A phenylalanine on one of the target's helices sits amid the binding site, with acidic side chains and an exposed strand edge nearby. The target is a polymerase beta nucleotidyltransferase domain-containing protein from Methanomicrobia, and the binder is a 71-residue minibinder. All structures and outcomes here are computed, not measured, and real binding may differ.

Target: MINIEEKTDLEKIVNAALKEISSVESIYLFGSIAKGEENKKSDYDIAVIVREYPEKDLDKIARIRYSLLRKIKRPLEVLLIGMDDLEYSSPFLYEIYHASRLLYGTDILIRCKNIVENIRPIIAEGNKVGYHV

Starting design: QFIFPPLGPSKEFDYQIYRVQRLAREAGRGGPRALLEALDRNEDVRAMVARARETGDPSLEQYERLRRALQ

In silico complex, binder last:
Amino acid sequence: MINIEEKTDLEKIVNAALKEISSVESIYLFGSIAKGEENKKSDYDIAVIVREYPEKDLDKIARIRYSLLRKIKRPLEVLLIGMDDLEYSSPFLYEIYHASRLLYGTDILIRCKNIVENIRPIIAEGNKVGYHV
Amino acid sequence: QFIFPPLGPSKEFDYQIYRVQRLAREAGRGGPRALLEALDRNEDVRAMVARARETGDPSLEQYERLRRALQ
Repeated sequence: MINIEEKTDLEKIVNAALKEISSVESIYLFGSIAKGEENKKSDYDIAVIVREYPEKDLDKIARIRYSLLRKIKRPLEVLLIGMDDLEYSSPFLYEIYHASRLLYGTDILIRCKNIVENIRPIIAEGNKVGYHV
Repeated sequence: QFIFPPLGPSKEFDYQIYRVQRLAREAGRGGPRALLEALDRNEDVRAMVARARETGDPSLEQYERLRRALQ
């Protein structure tokens, strides 16, 4: 499912994230690639779970993106998620919980089962149109 | 029970909007006017909106829809 080129790119992404952010608990790949539903235009969707939410978070994400400029094959999206954010229901937690691959650190998402069980996607005509949270 | 819209094409943008709203609600400022004020005051959201306008990011449409719903 994940080919050699993508595996190499993910290693670069993990290393770049760890260089810029000191409080990383875990890093996950999620989204279409983690579900095996990717196409040629699909992003790397990366969740970086931090023990302590950093100051200037958008600057850090920008630095990660800049350090990988022209070095990876797909656009990069990074969600910087605090440990306390995992205690709250959200569409993001639902999507990450149900289709993700641990790239680094602790498998912290196992703690989210009870919260995620209460989240219900709203489906209309086969399409996800929202979430009950 | 809360209803959230579907996630847009820019998950980073959507996540930042979500966090601002969540923090405001936890602080007891969860009414529509207070949420709109929290979004408007947030420097990161303002920068992301400005960038989305410059680049034509599709997530701007969903953000603008949210703003209209809060007004």

That phenylalanine, target F92, meets binder L7, D14, Y15 and Y18, while the binder's N-terminal strand pairs with target Y131 and V133. Each variant carries swaps in the binder and is compared with the baseline, the best design so far.

When Q16K is introduced, the predicted complex is tighter. On the first helix, glutamine hydrogen-bonds to target D57 and rests against target L58. Lysine gives up the leucine contact but forms a salt bridge with the aspartate, and this charge pairing plausibly explains the gain. The variant becomes the baseline.

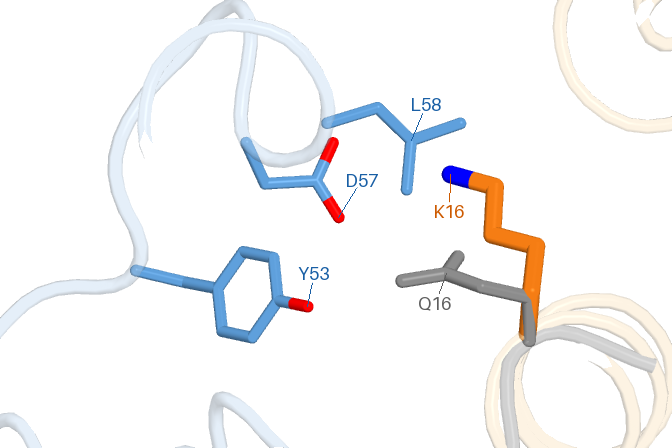
Q16K beside target Y53, D57 and L58, with the old side chain gray, the new one orange and target residues blue. The close-ups each come from a single predicted structure, whose polar contacts are dashed; only those that persist from model to model count as bonds in the text.

K16G+R19S+R22K seems to hurt predicted binding severely. In the baseline, these first-helix residues form salt bridges with target D57, D84 and D85. The variant cannot be placed reliably, so its contacts are unknown, although removing positive charge opposite acidic residues is a likely cause. The baseline stands.

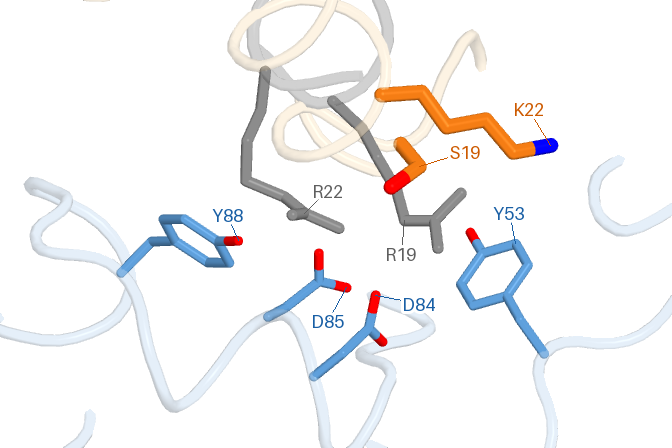
R22K and R19S, laid onto the earlier design's pose, with target Y53, D84, D85 and Y88.

Modelling P6K+R19L suggests poorer binding. In the loop, lysine keeps proline's contact with target V129 and adds a backbone hydrogen bond to it. Leucine at 19, however, loses arginine's salt bridge to target D85 and its packing against target Y53. That loss may outweigh the new bond, and neither swap is kept.

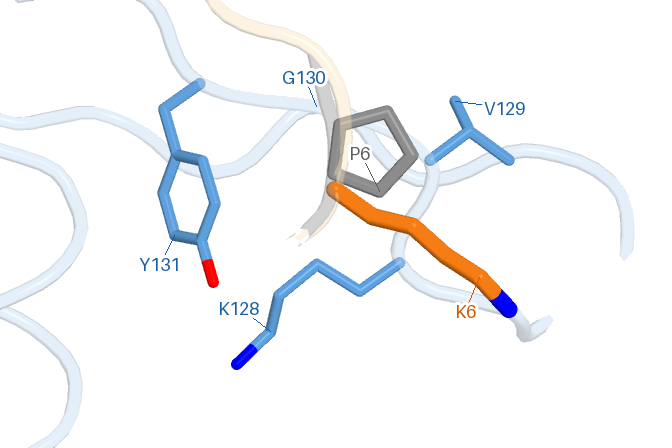
P6K with target K128, V129, G130 and Y131.

F2L+F4L+E26V is probably indistinguishable from the baseline in predicted binding. Both strand leucines only graze the target, losing the backbone bonds to target Y131 and V133. Valine on the first helix still touches target Y88 but no longer hydrogen-bonds to it. The contacts do not explain why these losses cost so little. The swaps are set aside.

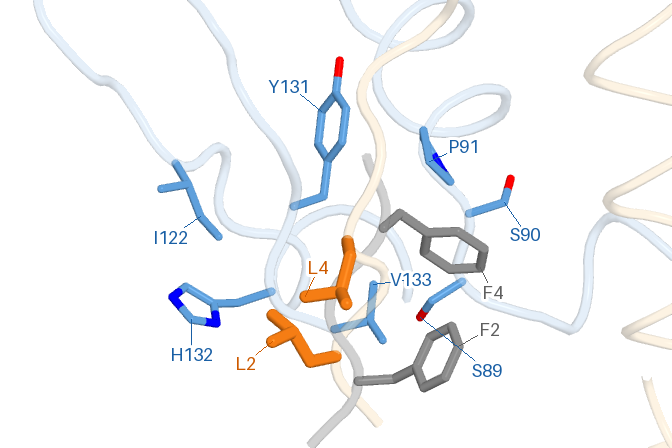
F4L and F2L near target P91, Y131, H132 and V133.

With F4H+R19W+R22H, binding is expected to fall sharply. Histidine at 4 retains the strand pairing but packs less extensively. The new rings at 19 and 22 lie against target Y88, while the arginine salt bridges to target D84 and D85 vanish, as does the bridge from binder K16 to target D57. Ring packing appears a poor substitute for charge here, and the variant is dropped.

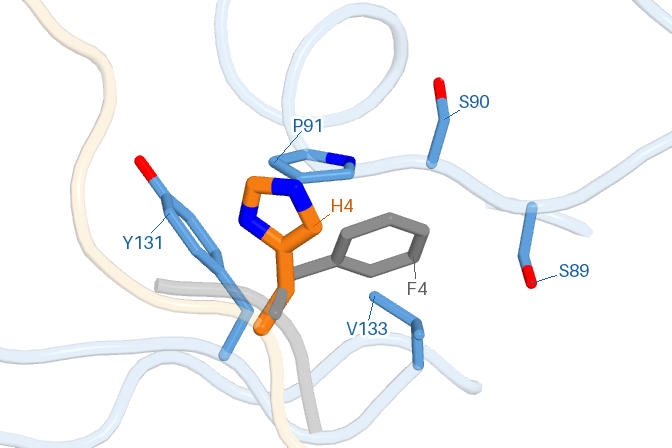
F4H near target P91, Y131 and V133.

The F2A+S10N variant is predicted to bind better. Alanine preserves the backbone bond to target V133, which needs no large side chain, and loop position 10 scarcely reaches target E77 before or after. The contacts offer no clear reason for the gain. Both swaps enter the baseline.

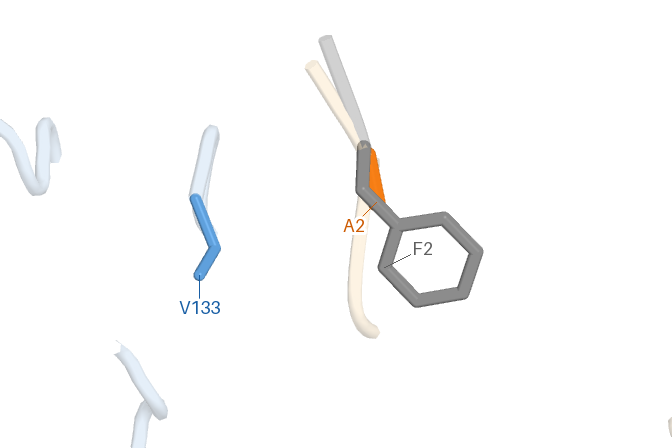
F2A beside target V133.

When F4L is introduced alone, the modelled complex is about as tight as before. This time leucine keeps the backbone bond to target Y131 and the packing against target P91 and V133, and also reaches target S90. An aromatic ring seems unnecessary here, but the baseline is unchanged.

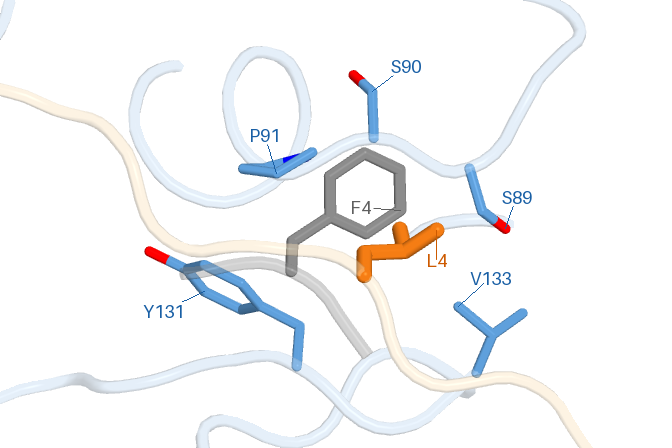
F4L with target S90, P91, Y131 and V133.

F4V+P5L+Y15Q appears to weaken predicted binding greatly. Valine maintains the strand contacts, and loop position 5 remains peripheral. On the first helix, glutamine still touches target F92 and bonds to the backbone of target L80, but loses tyrosine's packing against target L79 and I81 and its hydrogen bond to target D85. Uncovering that hydrophobic patch may be the main cost. The variant is discarded.

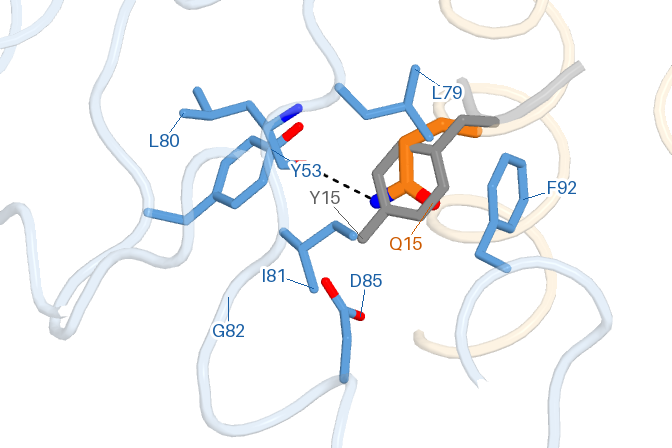
Y15Q among target L79, L80, I81, D85 and F92.

Modelling Y18F suggests unchanged binding. Either ring rests against target S90 and F92, so the hydroxyl seems to add little. The baseline retains tyrosine.

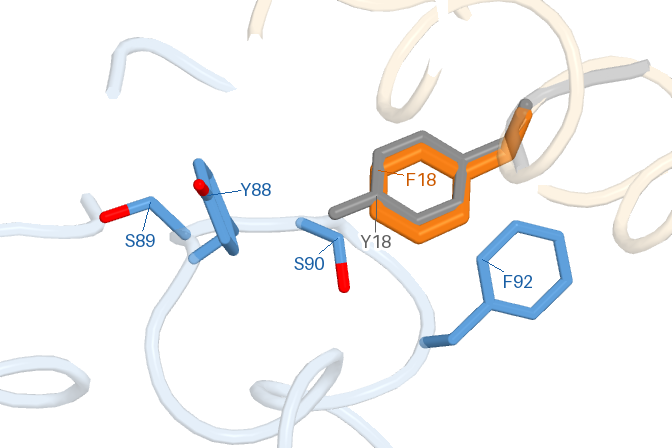
Y18F with target Y88, S89, S90 and F92.

M48V probably matches the baseline in computed affinity. Methionine on the third helix reaches target L58, whereas the shorter valine hardly does, suggesting that this contact is dispensable. Methionine stays.

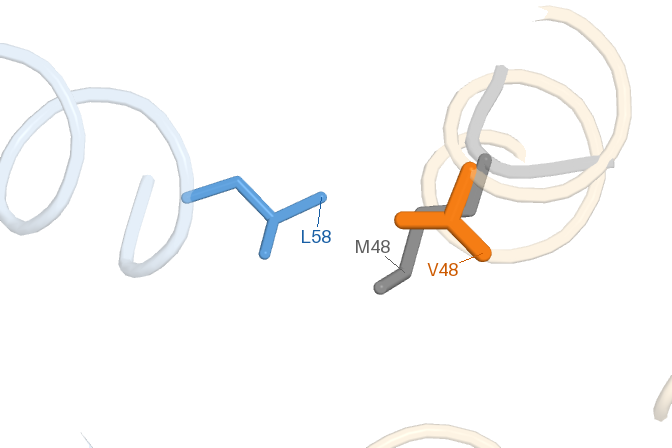
M48V beside target L58.

With F4Y, binding is expected to stay level. Tyrosine reproduces the packing against target P91 and V133 and the backbone bond to target Y131, with no new partner for its hydroxyl. The swap is not adopted.

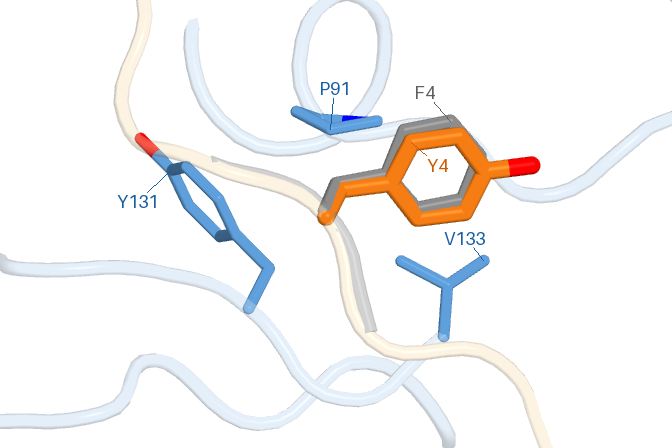
F4Y with target P91, Y131 and V133.

The Y15F variant is predicted to bind better. Phenylalanine keeps the packing against target L79, I81 and F92, and touches target D85 instead of hydrogen-bonding to it. Binder R19 and R22 gain packing against target D85 and D84, respectively, as does binder E12 against target V78. The ring seems to be what matters, and removing its hydroxyl may let neighbours settle closer. This becomes the baseline.

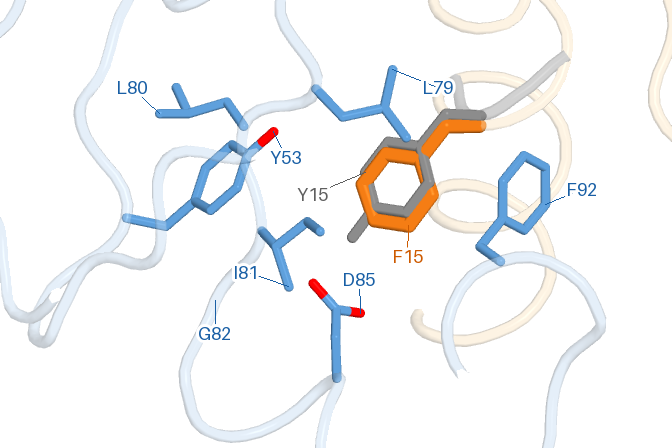
Y15F among target L79, I81, D85 and F92.

When A2I is introduced, predicted binding is essentially no different. The backbone bond to target V133 persists, consistent with a position that works through its main chain. A new hydrogen bond from binder Q1 to target H132 brings no evident benefit, and alanine remains.

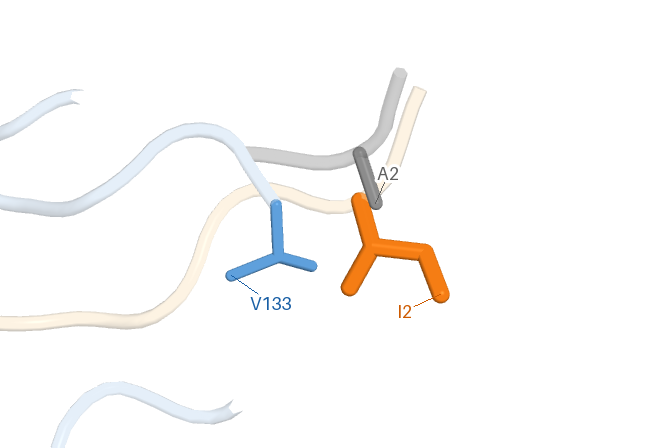
A2I beside target V133.

F4V+E26K+A47I seems to help predicted binding. Valine preserves phenylalanine's strand contacts, and lysine, like glutamate, hydrogen-bonds to target Y88. On the third helix, isoleucine reaches target L58, where alanine has no consistent contact. The added hydrophobic packing or the more positive charge near an acidic surface could contribute, but neither is tested alone. All three swaps are carried forward.

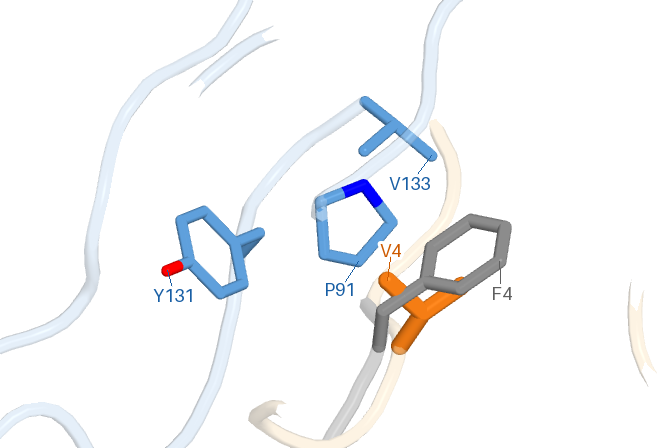
F4V with target P91, Y131 and V133.

Modelling P6L+Y18R suggests much poorer binding. Leucine extends the loop's contact from target V129 to target K128 and G130. Arginine stays against target F92 but trades target S90 for P91, and binder F15 loses contact with target L79. A charge on this nonpolar surface, or a loop loosened without proline, could be responsible. Neither swap is kept.

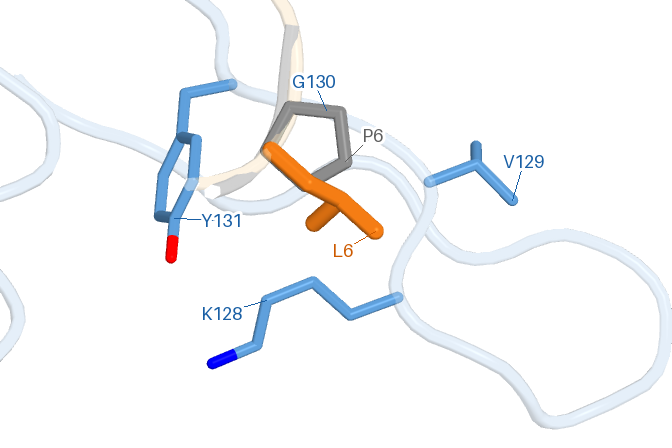
P6L with target K128, V129, G130 and Y131.

R19D is predicted to bind far more loosely than the baseline. Arginine lies against target Y53 and forms salt bridges with target D84 and D85, whereas the variant yields no dependable bound arrangement. Aspartate would put a negative charge opposite that acidic pair, probably turning attraction into repulsion. Arginine stays.

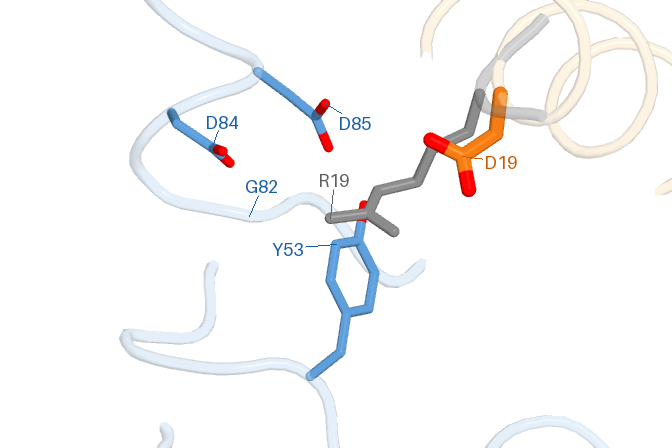
R19D with target Y53, G82, D84 and D85.

The best design overall carries F2A+F4V+S10N+Y15F+Q16K+E26K+A47I. Its interface is confidently modelled, and it is predicted to bind far better than the starting design.

Final design: QAIVPPLGPNKEFDFKIYRVQRLARKAGRGGPRALLEALDRNEDVRIMVARARETGDPSLEQYERLRRALQ

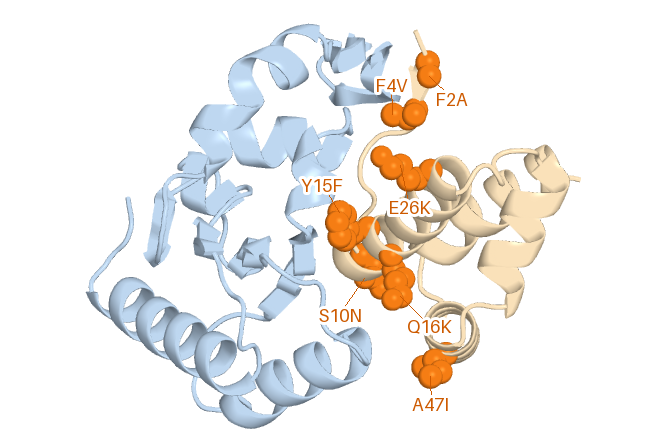
The final complex, with the target pale blue, the binder pale orange and side chains that differ from the start as orange spheres.

Against this target, the predictions favor a helix that combines positive charge with aromatic packing. Binder K16 pairs with target D57, and binder R19 and R22 with target D84 and D85. Every variant replacing R19 fares worse, although only R19D isolates that position. Phenylalanine is preferred at binder position 15, against target L79, I81 and F92, while either tyrosine or phenylalanine serves at 18. Binder K11 and E12 supply further salt bridges, but their importance is untested.

The binder's strand is more permissive, accepting small or large nonpolar residues at 2 and aliphatic or aromatic ones at 4. Lysine at 26 and isoleucine at 47 are favored only as part of a combined change. The predictions argue most directly against an acidic residue at 19. Less directly, they argue against stripping positive charge from the first helix or replacing its rings at 15 and 18 with polar or charged side chains.